# Editing a nanobody against an EthD domain-containing protein

The surface this nanobody covers, on an EthD domain-containing protein from Pseudomonadota, combines helices with neighbouring strands and loops and mixes hydrophobic and charged side chains. All structures and effects here are computed, and none has been confirmed by experiment.

Target sequence: MFKMIGLLKRKPGLTHQEFKQYYESHHRVIGEKYLTGRAVKYVRRYLTGFPDIITGKTPEQPYDVVLEIWYPDKATFEKTSVELAAPEVAAEIAADEDKLFDRDKNAFFYLDEHESELTR

Starting nanobody: EVQLVESGGGLVQAGGSLRLSCAASGSFSSIFIMGWYRQAPGKQRVVVASIAFDGSTNYSNSVKGRFTISRDNAKNTVYLQMNSLKPEDTAVYYCWLKDWKRRAYWGQGTQVTVSS

Predicted structure:
Amino acid sequence: MFKMIGLLKRKPGLTHQEFKQYYESHHRVIGEKYLTGRAVKYVRRYLTGFPDIITGKTPEQPYDVVLEIWYPDKATFEKTSVELAAPEVAAEIAADEDKLFDRDKNAFFYLDEHESELTR
Amino acid sequence: EVQLVESGGGLVQAGGSLRLSCAASGSFSSIFIMGWYRQAPGKQRVVVASIAFDGSTNYSNSVKGRFTISRDNAKNTVYLQMNSLKPEDTAVYYCWLKDWKRRAYWGQGTQVTVSS
Repeated sequence: MFKMIGLLKRKPGLTHQEFKQYYESHHRVIGEKYLTGRAVKYVRRYLTGFPDIITGKTPEQPYDVVLEIWYPDKATFEKTSVELAAPEVAAEIAADEDKLFDRDKNAFFYLDEHESELTR
Repeated sequence: EVQLVESGGGLVQAGGSLRLSCAASGSFSSIFIMGWYRQAPGKQRVVVASIAFDGSTNYSNSVKGRFTISRDNAKNTVYLQMNSLKPEDTAVYYCWLKDWKRRAYWGQGTQVTVSS
């Protein structure tokens, strides 16, 4: 399994609710179009910060969503990345990202995952 | 701003060879993948070859065994060695890259013409 994450920041001027609504109703649909048959998992994890104990307010956080995309293997991830770099595909994705994200603040990673056993 | 500069195109006889170069410069995050696509007259753009950050390569079926993609990471440059050229390879060849921010960039293109 090859696991990708994105740490994503909403575009300035969007509320968290506007961001989630657009992502789930528009950008998600574009993501599904290009990931169906390629990825095995496509998850958006919307983040809620903890309130500051003194002020009662939640500080502005550096990210609003953790994106998770899993591929069966690295070869599938790389092949998908090549195919999605086709000019027409990349332009569609970028145009929609410009409506939703502060793209310069977005960061993407692949994972080296280590899991502890805690069930005893 | 990101700039891609292609070079090495031209006119060549069938069976000949050309080497394309594309140098990337400007303000971008680390390069994830670079490659070439081409557009023949009256046709849609198609991917020719690509090379990923770890050296993994991909080729279209029409060029496998004839074209070789390589990169110089220190220079942010990708190369396309084109051997055994055919008239069907006549097209404008565009360099592209995708960085780890998932931004895609394209060059202005270089003409390759293969005469019989």

Numbering is sequential along each chain and follows no antibody scheme. Residues are the binder's unless marked as the target's. Each variant is built on, and compared with, the best design so far.

## 1. D54R+K101Y

Asp54 in CDR2 forms a salt bridge with target Lys74, close to the like charge of target Glu78. Lys101 in CDR3 hydrogen-bonds to the backbone of target Asp104 and Asn106. Predicted engagement of the target wanes. The variant cannot be placed reliably, but giving up the salt bridge and the lysine's amine is a plausible cost.

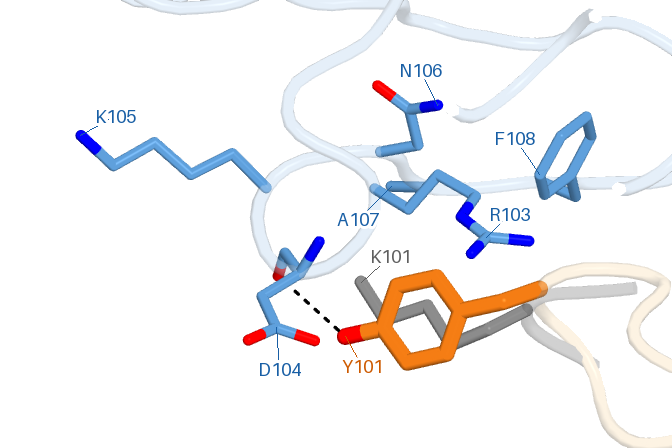
K101Y near target Asp104 and Asn106, with the old side chain gray, the new one orange and target residues blue. Dashes in these pictures mark polar contacts in a single prediction; the description keeps to bonds found in a majority of the models.

## 2. S56P+K101R

Ser56 in CDR2 hydrogen-bonds to target Glu78, and Lys101 binds the target's backbone. The binder's modelled hold is weaker. Its position is uncertain, though proline cannot donate a hydrogen bond and may distort the loop.

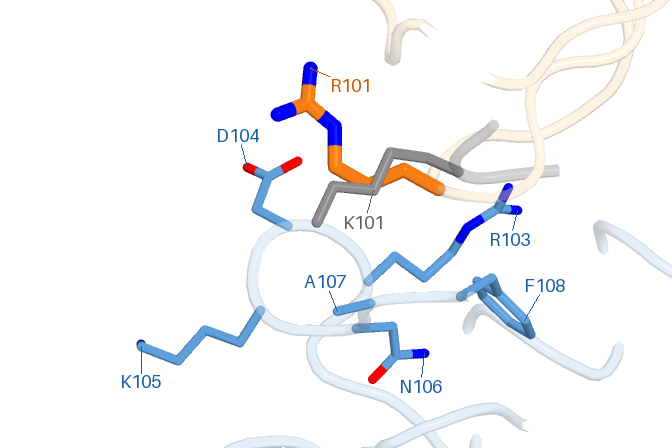
K101R beside target Asp104 and Asn106.

## 3. D54Y+R103E

Asp54 pairs with target Lys74, and Arg103 in CDR3 with target Asp104. Computed affinity is lower. No dependable pose emerges, but neither replacement has the charge to keep its salt bridge, which may explain the decline.

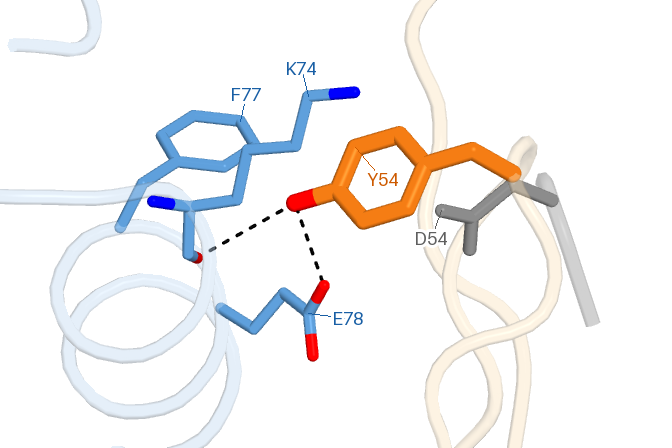
D54Y with target Lys74, Phe77 and Glu78.

## 4. F32I+I33Y+W96L+W100Y

In CDR1, Phe32 rests on target Phe77 and Ser81, and Ile33 on target Val82. In CDR3, Trp96 meets target Ala85, and Trp100 target Tyr110. Modelled in complex, the variant seems a weaker binder. With so much packing altered and the pose unresolved, no single edit can be blamed.

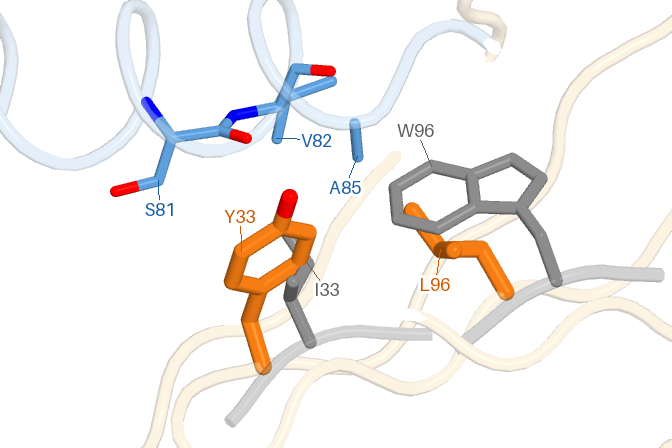
I33Y and W96L with target Ser81, Val82 and Ala85.

## 5. I33V+K101T

Ile33 lies against target Val82, while Lys101 reaches the backbone of target Asp104 and Asn106. As a result of these edits, predicted affinity decreases. The new contacts are unclear, but both replacements are shorter and may fall short of their partners.

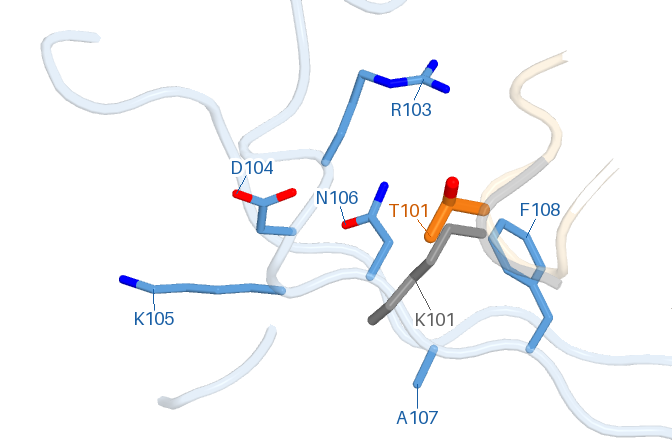
K101T beside target Asp104 and Asn106.

## 6. K98R+K101R

Lys98 in CDR3 only grazes target Ser81, Leu84 and Ala85, and Lys101 donates hydrogen bonds to the target's backbone. The edits do essentially nothing to predicted binding, and the starting design stays. Keeping both positive charges may make them tolerable, though the pose is too uncertain to tell.

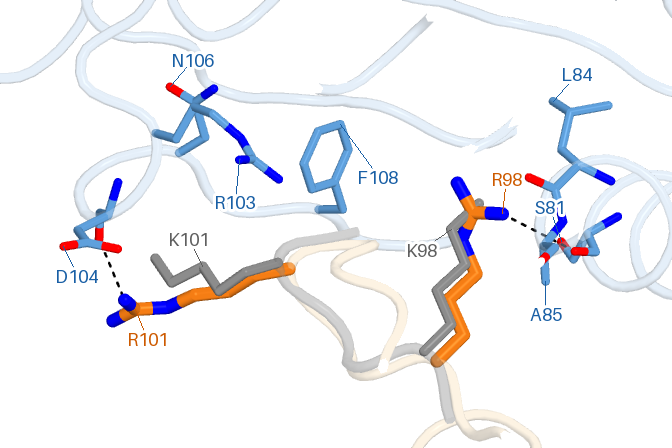
K98R and K101R with target Ser81, Leu84, Ala85, Asp104 and Asn106.

## 7. F32W+A52K+R103Y+A104G

Phe32 contacts target Phe77 and Ser81, and Arg103 pairs with target Asp104. Ala52 in CDR2 and Ala104 in CDR3 just brush target Glu78 and Ala90, respectively. Modelled engagement wanes. There is no trustworthy pose, so crowding, the forfeited salt bridge and a looser CDR3 all remain possible causes.

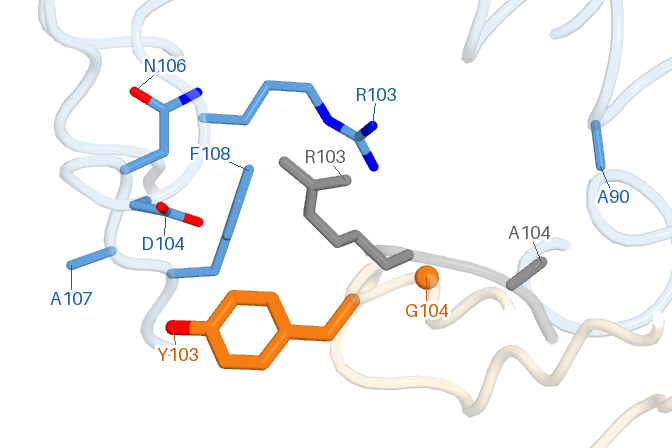
R103Y and A104G with target Ala90, Arg103 and Asp104.

## 8. S56R+W100L

Ser56 bonds to target Glu78, and Trp100 leans on target Tyr110. The binder's predicted hold is weaker, and its placement is doubtful. Arginine could in principle pair with the glutamate, but it may be too long here or be repelled by target Lys74.

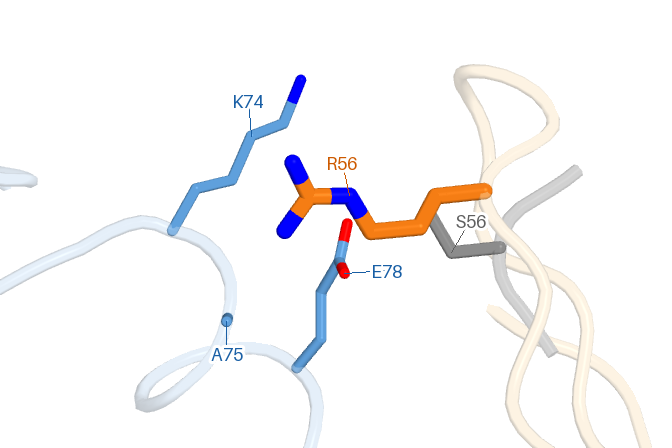
S56R with target Lys74, Ala75 and Glu78.

## 9. F32V+S56R

Phe32 covers target Phe77 and Ser81, and Ser56 bonds to target Glu78. Expected affinity is lower, again without a settled pose. A second decline with Arg56 casts suspicion on it, although the small valine may also lose packing.

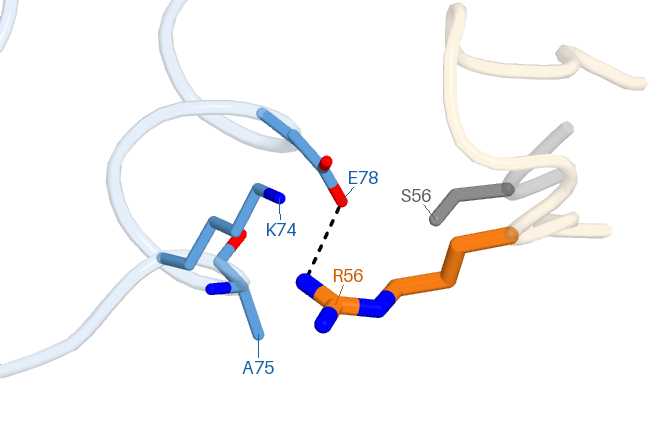
S56R near target Lys74 and Glu78.

## 10. S50D+S56G

Ser50 in CDR2 sits against target Val82, and Ser56 offers its hydroxyl to target Glu78. In the model, the variant seems no different as a binder and is not kept. The pose is unreliable, but the serine's hydrogen bond may be worth little, since glycine's lack of a side chain brings no evident penalty.

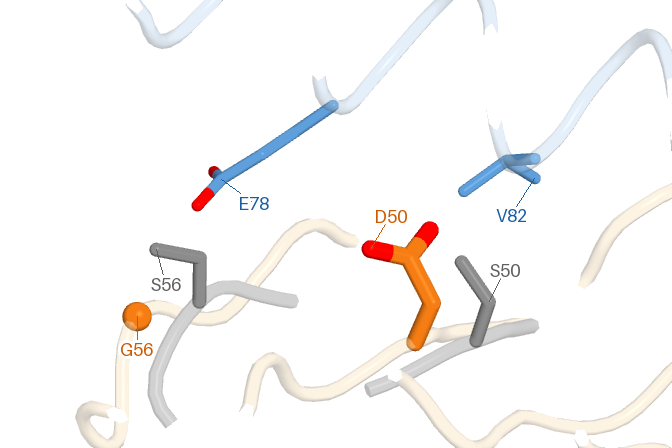
S50D and S56G with target Glu78 and Val82.

## 11. A52L+S56N

Ala52 makes only glancing contact with target Glu78, to which Ser56 hydrogen-bonds. As a result of these edits, predicted affinity increases, and the variant becomes the best design so far.

Leu52 now lies against that glutamate, and Asn56 both hydrogen-bonds to it and presses against it. A charged side chain has a nonpolar stem, and covering it while keeping a partner for the tip probably helps. Trp100 loses its contact with target Tyr110.

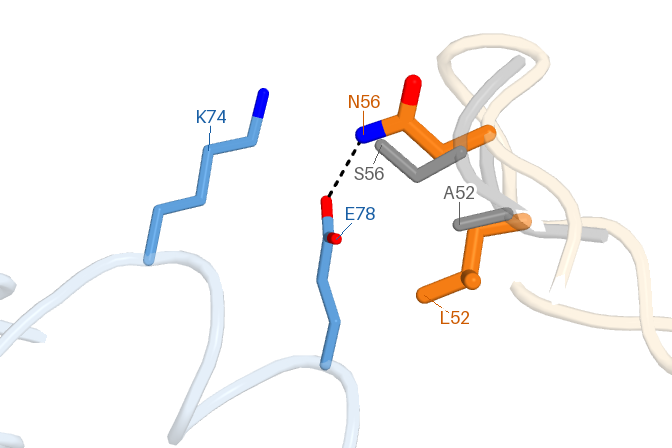
A52L and S56N with target Lys74 and Glu78.

## 12. W100G+R102F

Trp100 now only skims target Phe108. Arg102 in CDR3 rests on that ring, forms a salt bridge with target Glu97 and makes a backbone hydrogen bond to target Arg103. The edits improve predicted binding, and both are carried forward.

Phe102 gives up the salt bridge, keeps the backbone bond and nestles against target Met4 and Phe108. These hydrophobic strand residues likely suit a ring better than a charge. Gly100 still skims target Phe108, and binder Arg103 is no longer close to the like charge of target Arg103. Either edit could contribute.

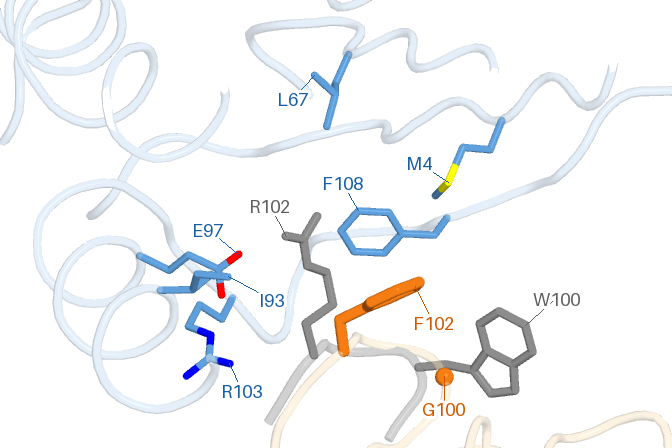
W100G and R102F with target Met4, Glu97, Arg103 and Phe108.

## 13. F28L+I31V+F32I+K98L

Phe28 and Ile31 in CDR1 have no lasting target contact. Phe32 meets target Phe77 and Ser81, while Lys98 hardly reaches target Leu84. Predicted engagement intensifies greatly, making this the best design so far.

Leu28 and Val31 remain out of contact, Ile32 keeps target Phe77, and Leu98 settles onto target Ser81 and Ala85. Leu52 gains target Lys74, Phe53 gains target Phe2, and Trp96 gains target Val82, while Asp54 no longer sits close to target Glu78. Closer hydrophobic seating along the helix is a likely reason. Credit belongs to the set, especially as F32I also appears in the less favored variant 4.

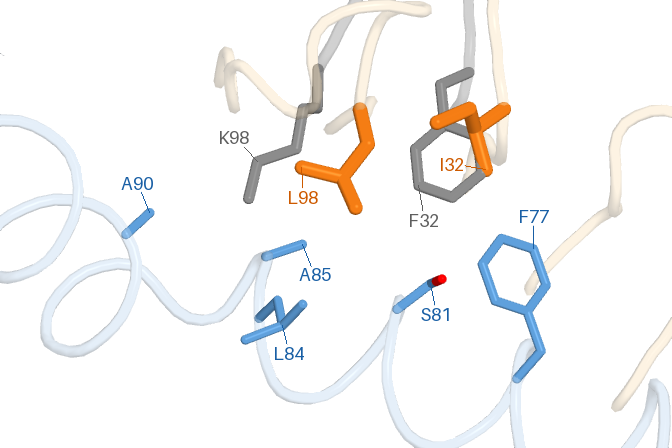
F32I and K98L with target Phe77, Ser81, Leu84 and Ala85.

## 14. F53I+R103K

Phe53 in CDR2 contacts target Phe2, Phe77 and Tyr110. Binder Arg103 lies against target Arg103 in this design, despite their like charges. The binder's modelled hold is much weaker.

Ile53 finds no stable partner, and Lys103 only grazes the target arginine. Ile32, Asn56 and Leu98 also lose their links to target Phe77, Glu78 and Ser81, respectively. Removing a ring from the aromatic cluster probably loosens the wider interface, though the lysine may share the blame.

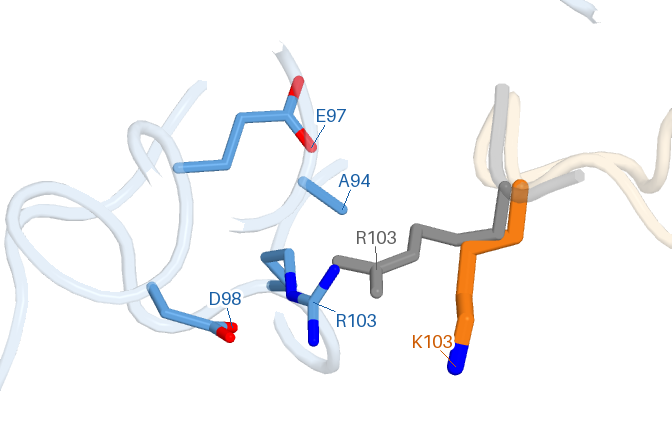
R103K with target Glu97, Asp98 and Arg103.

## 15. L52Y+R103S

Leu52 spans target Lys74 and Glu78, and binder Arg103 rests on target Arg103. Computed affinity is far lower.

Tyr52 keeps both neighbours and adds a hydrogen bond to target Glu78, while Ser103 loses touch with the target. The binder shifts: Ile33 gains target Phe77 and Glu78, and Tyr37 bonds to target Glu78. However, Asn56 loses that glutamate, Val47 loses target Val82, and Trp96 loses target Ala85. The bulkier tyrosine or the missing arginine contact may unseat the binder, outweighing the new bonds.

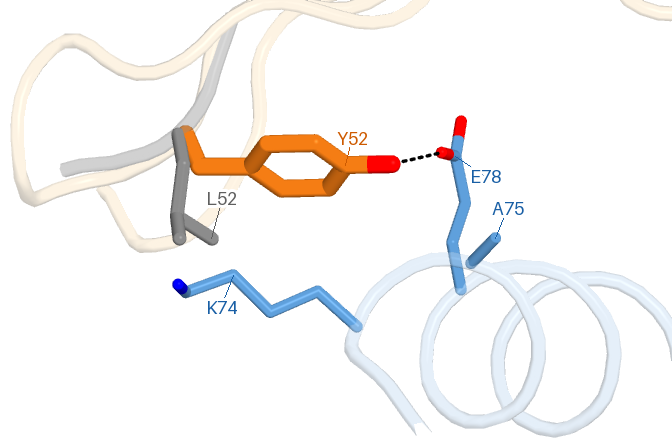
L52Y with target Lys74 and Glu78, the old binder laid onto the new pose.

## 16. I32V+D54T

Ile32 contacts target Phe77, and Asp54 holds its salt bridge with target Lys74. Modelled in complex, the variant seems a much weaker binder.

Val32 scarcely reaches the ring, and Thr54 only brushes target Lys74 and Glu78. Leu52 slips off target Lys74, and Phe53 off target Phe2. Lost reach and lost charge pairing may both matter, consistent with the earlier variants carrying Val32 or lacking Asp54.

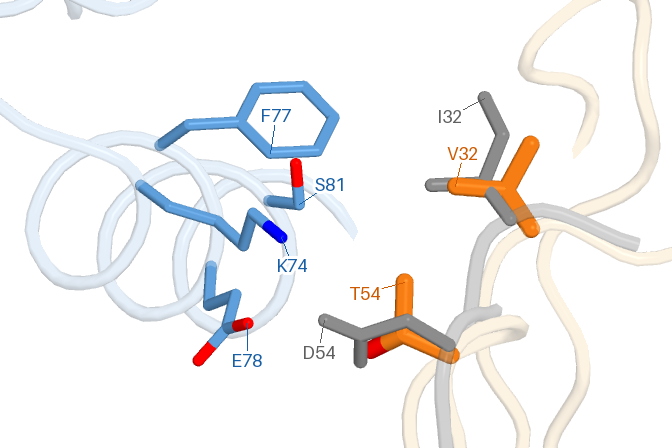
I32V and D54T with target Lys74, Phe77 and Glu78.

## 17. L98Q+K101L

Leu98 covers target Ser81 and Ala85. Lys101 lies along target Asp104 and bonds to the backbone there and at target Asn106. As a result of these edits, predicted affinity decreases sharply.

Gln98 hydrogen-bonds to target Ser81, and in a shifted pose Leu101 lies among target Met4, Leu67, Ile69 and Phe108. Phe102 exchanges target Met4 for target Leu35, Tyr37 meets target Val82, and Asp99 pairs with target Arg103. Phe53 loses target Phe2, and Asn56 its bond to target Glu78. The new contacts apparently cannot replace the backbone bonds and helix packing.

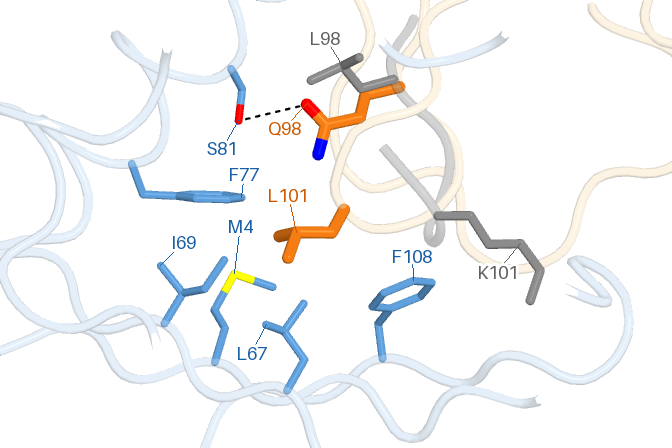
L98Q and K101L with target Met4, Leu67, Ile69, Ser81 and Phe108, the old binder laid onto the new pose.

## 18. G100F+K101V+F102I+R103E

Gly100 skims target Phe108, and Lys101 bonds to the target's backbone. Phe102 contacts target Met4, Phe77 and Phe108, and binder Arg103 meets target Arg103. The edits greatly reduce predicted binding. No credible pose remains, perhaps because CDR3 loses its amine and its ring at 102 together.

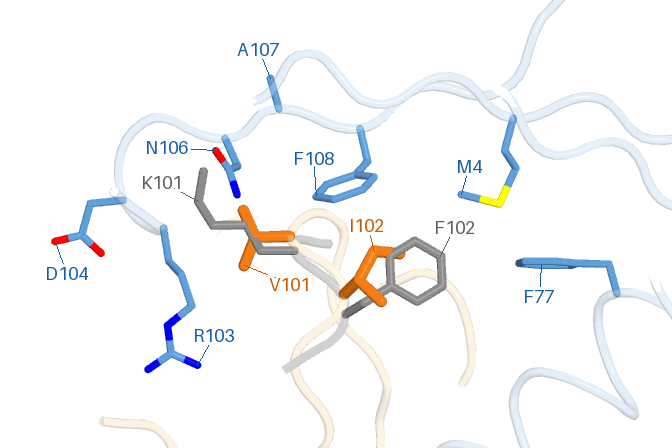
K101V and F102I with target Met4, Phe77, Asp104, Asn106 and Phe108.

## What this target wants from a binder

The best design overall is variant 13, which carries F28L+I31V+F32I+A52L+S56N+K98L+W100G+R102F. It has a confidently modelled interface and is predicted to bind far better than the start.

Final nanobody: EVQLVESGGGLVQAGGSLRLSCAASGSLSSVIIMGWYRQAPGKQRVVVASILFDGNTNYSNSVKGRFTISRDNAKNTVYLQMNSLKPEDTAVYYCWLLDGKFRAYWGQGTQVTVSS

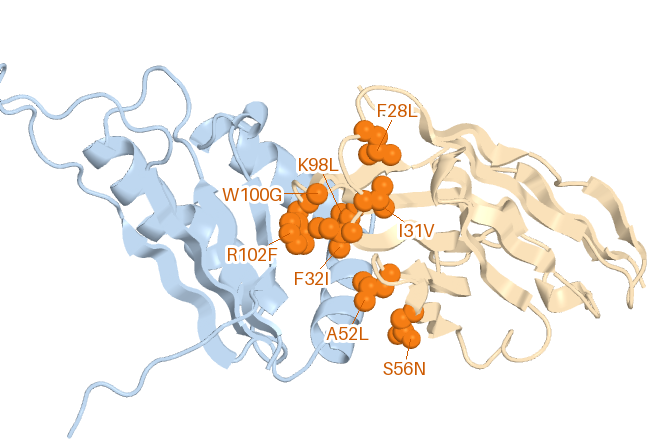
The final complex, with the target pale blue, the binder pale orange and side chains that differ from the start as orange spheres.

The predictions favor a hydrophobic centre, although no edit is tested alone. Aromatic rings at 53 and 102 flank target Phe77, with Phe53 also reaching target Phe2 and Tyr110, and Phe102 target Met4 and Phe108. Ile32, Trp96 and Leu98 cover the helix from target Phe77 to Ala85. The unedited framework residues Tyr37, Arg45, Val47 and Trp106 extend the interface from target Val82 to Ala90.

Around this centre, the models favor leucine at 52 across target Lys74 and Glu78, an acid at 54 for that lysine, and a compact hydrogen-bond donor such as asparagine at 56. Position 101 appears to need a long, positive donor for the target's backbone. Arg103 is best retained despite its like-charged neighbour, as every variant replacing it is predicted to fare worse.

The predictions argue against valine at 32, arginine or proline at 56, neutral side chains at 101, and removing the ring at 53 or the charge at 54. They also give no reward for extra hydrogen bonds from Tyr52 or Gln98 when the binder shifts and loses established contacts.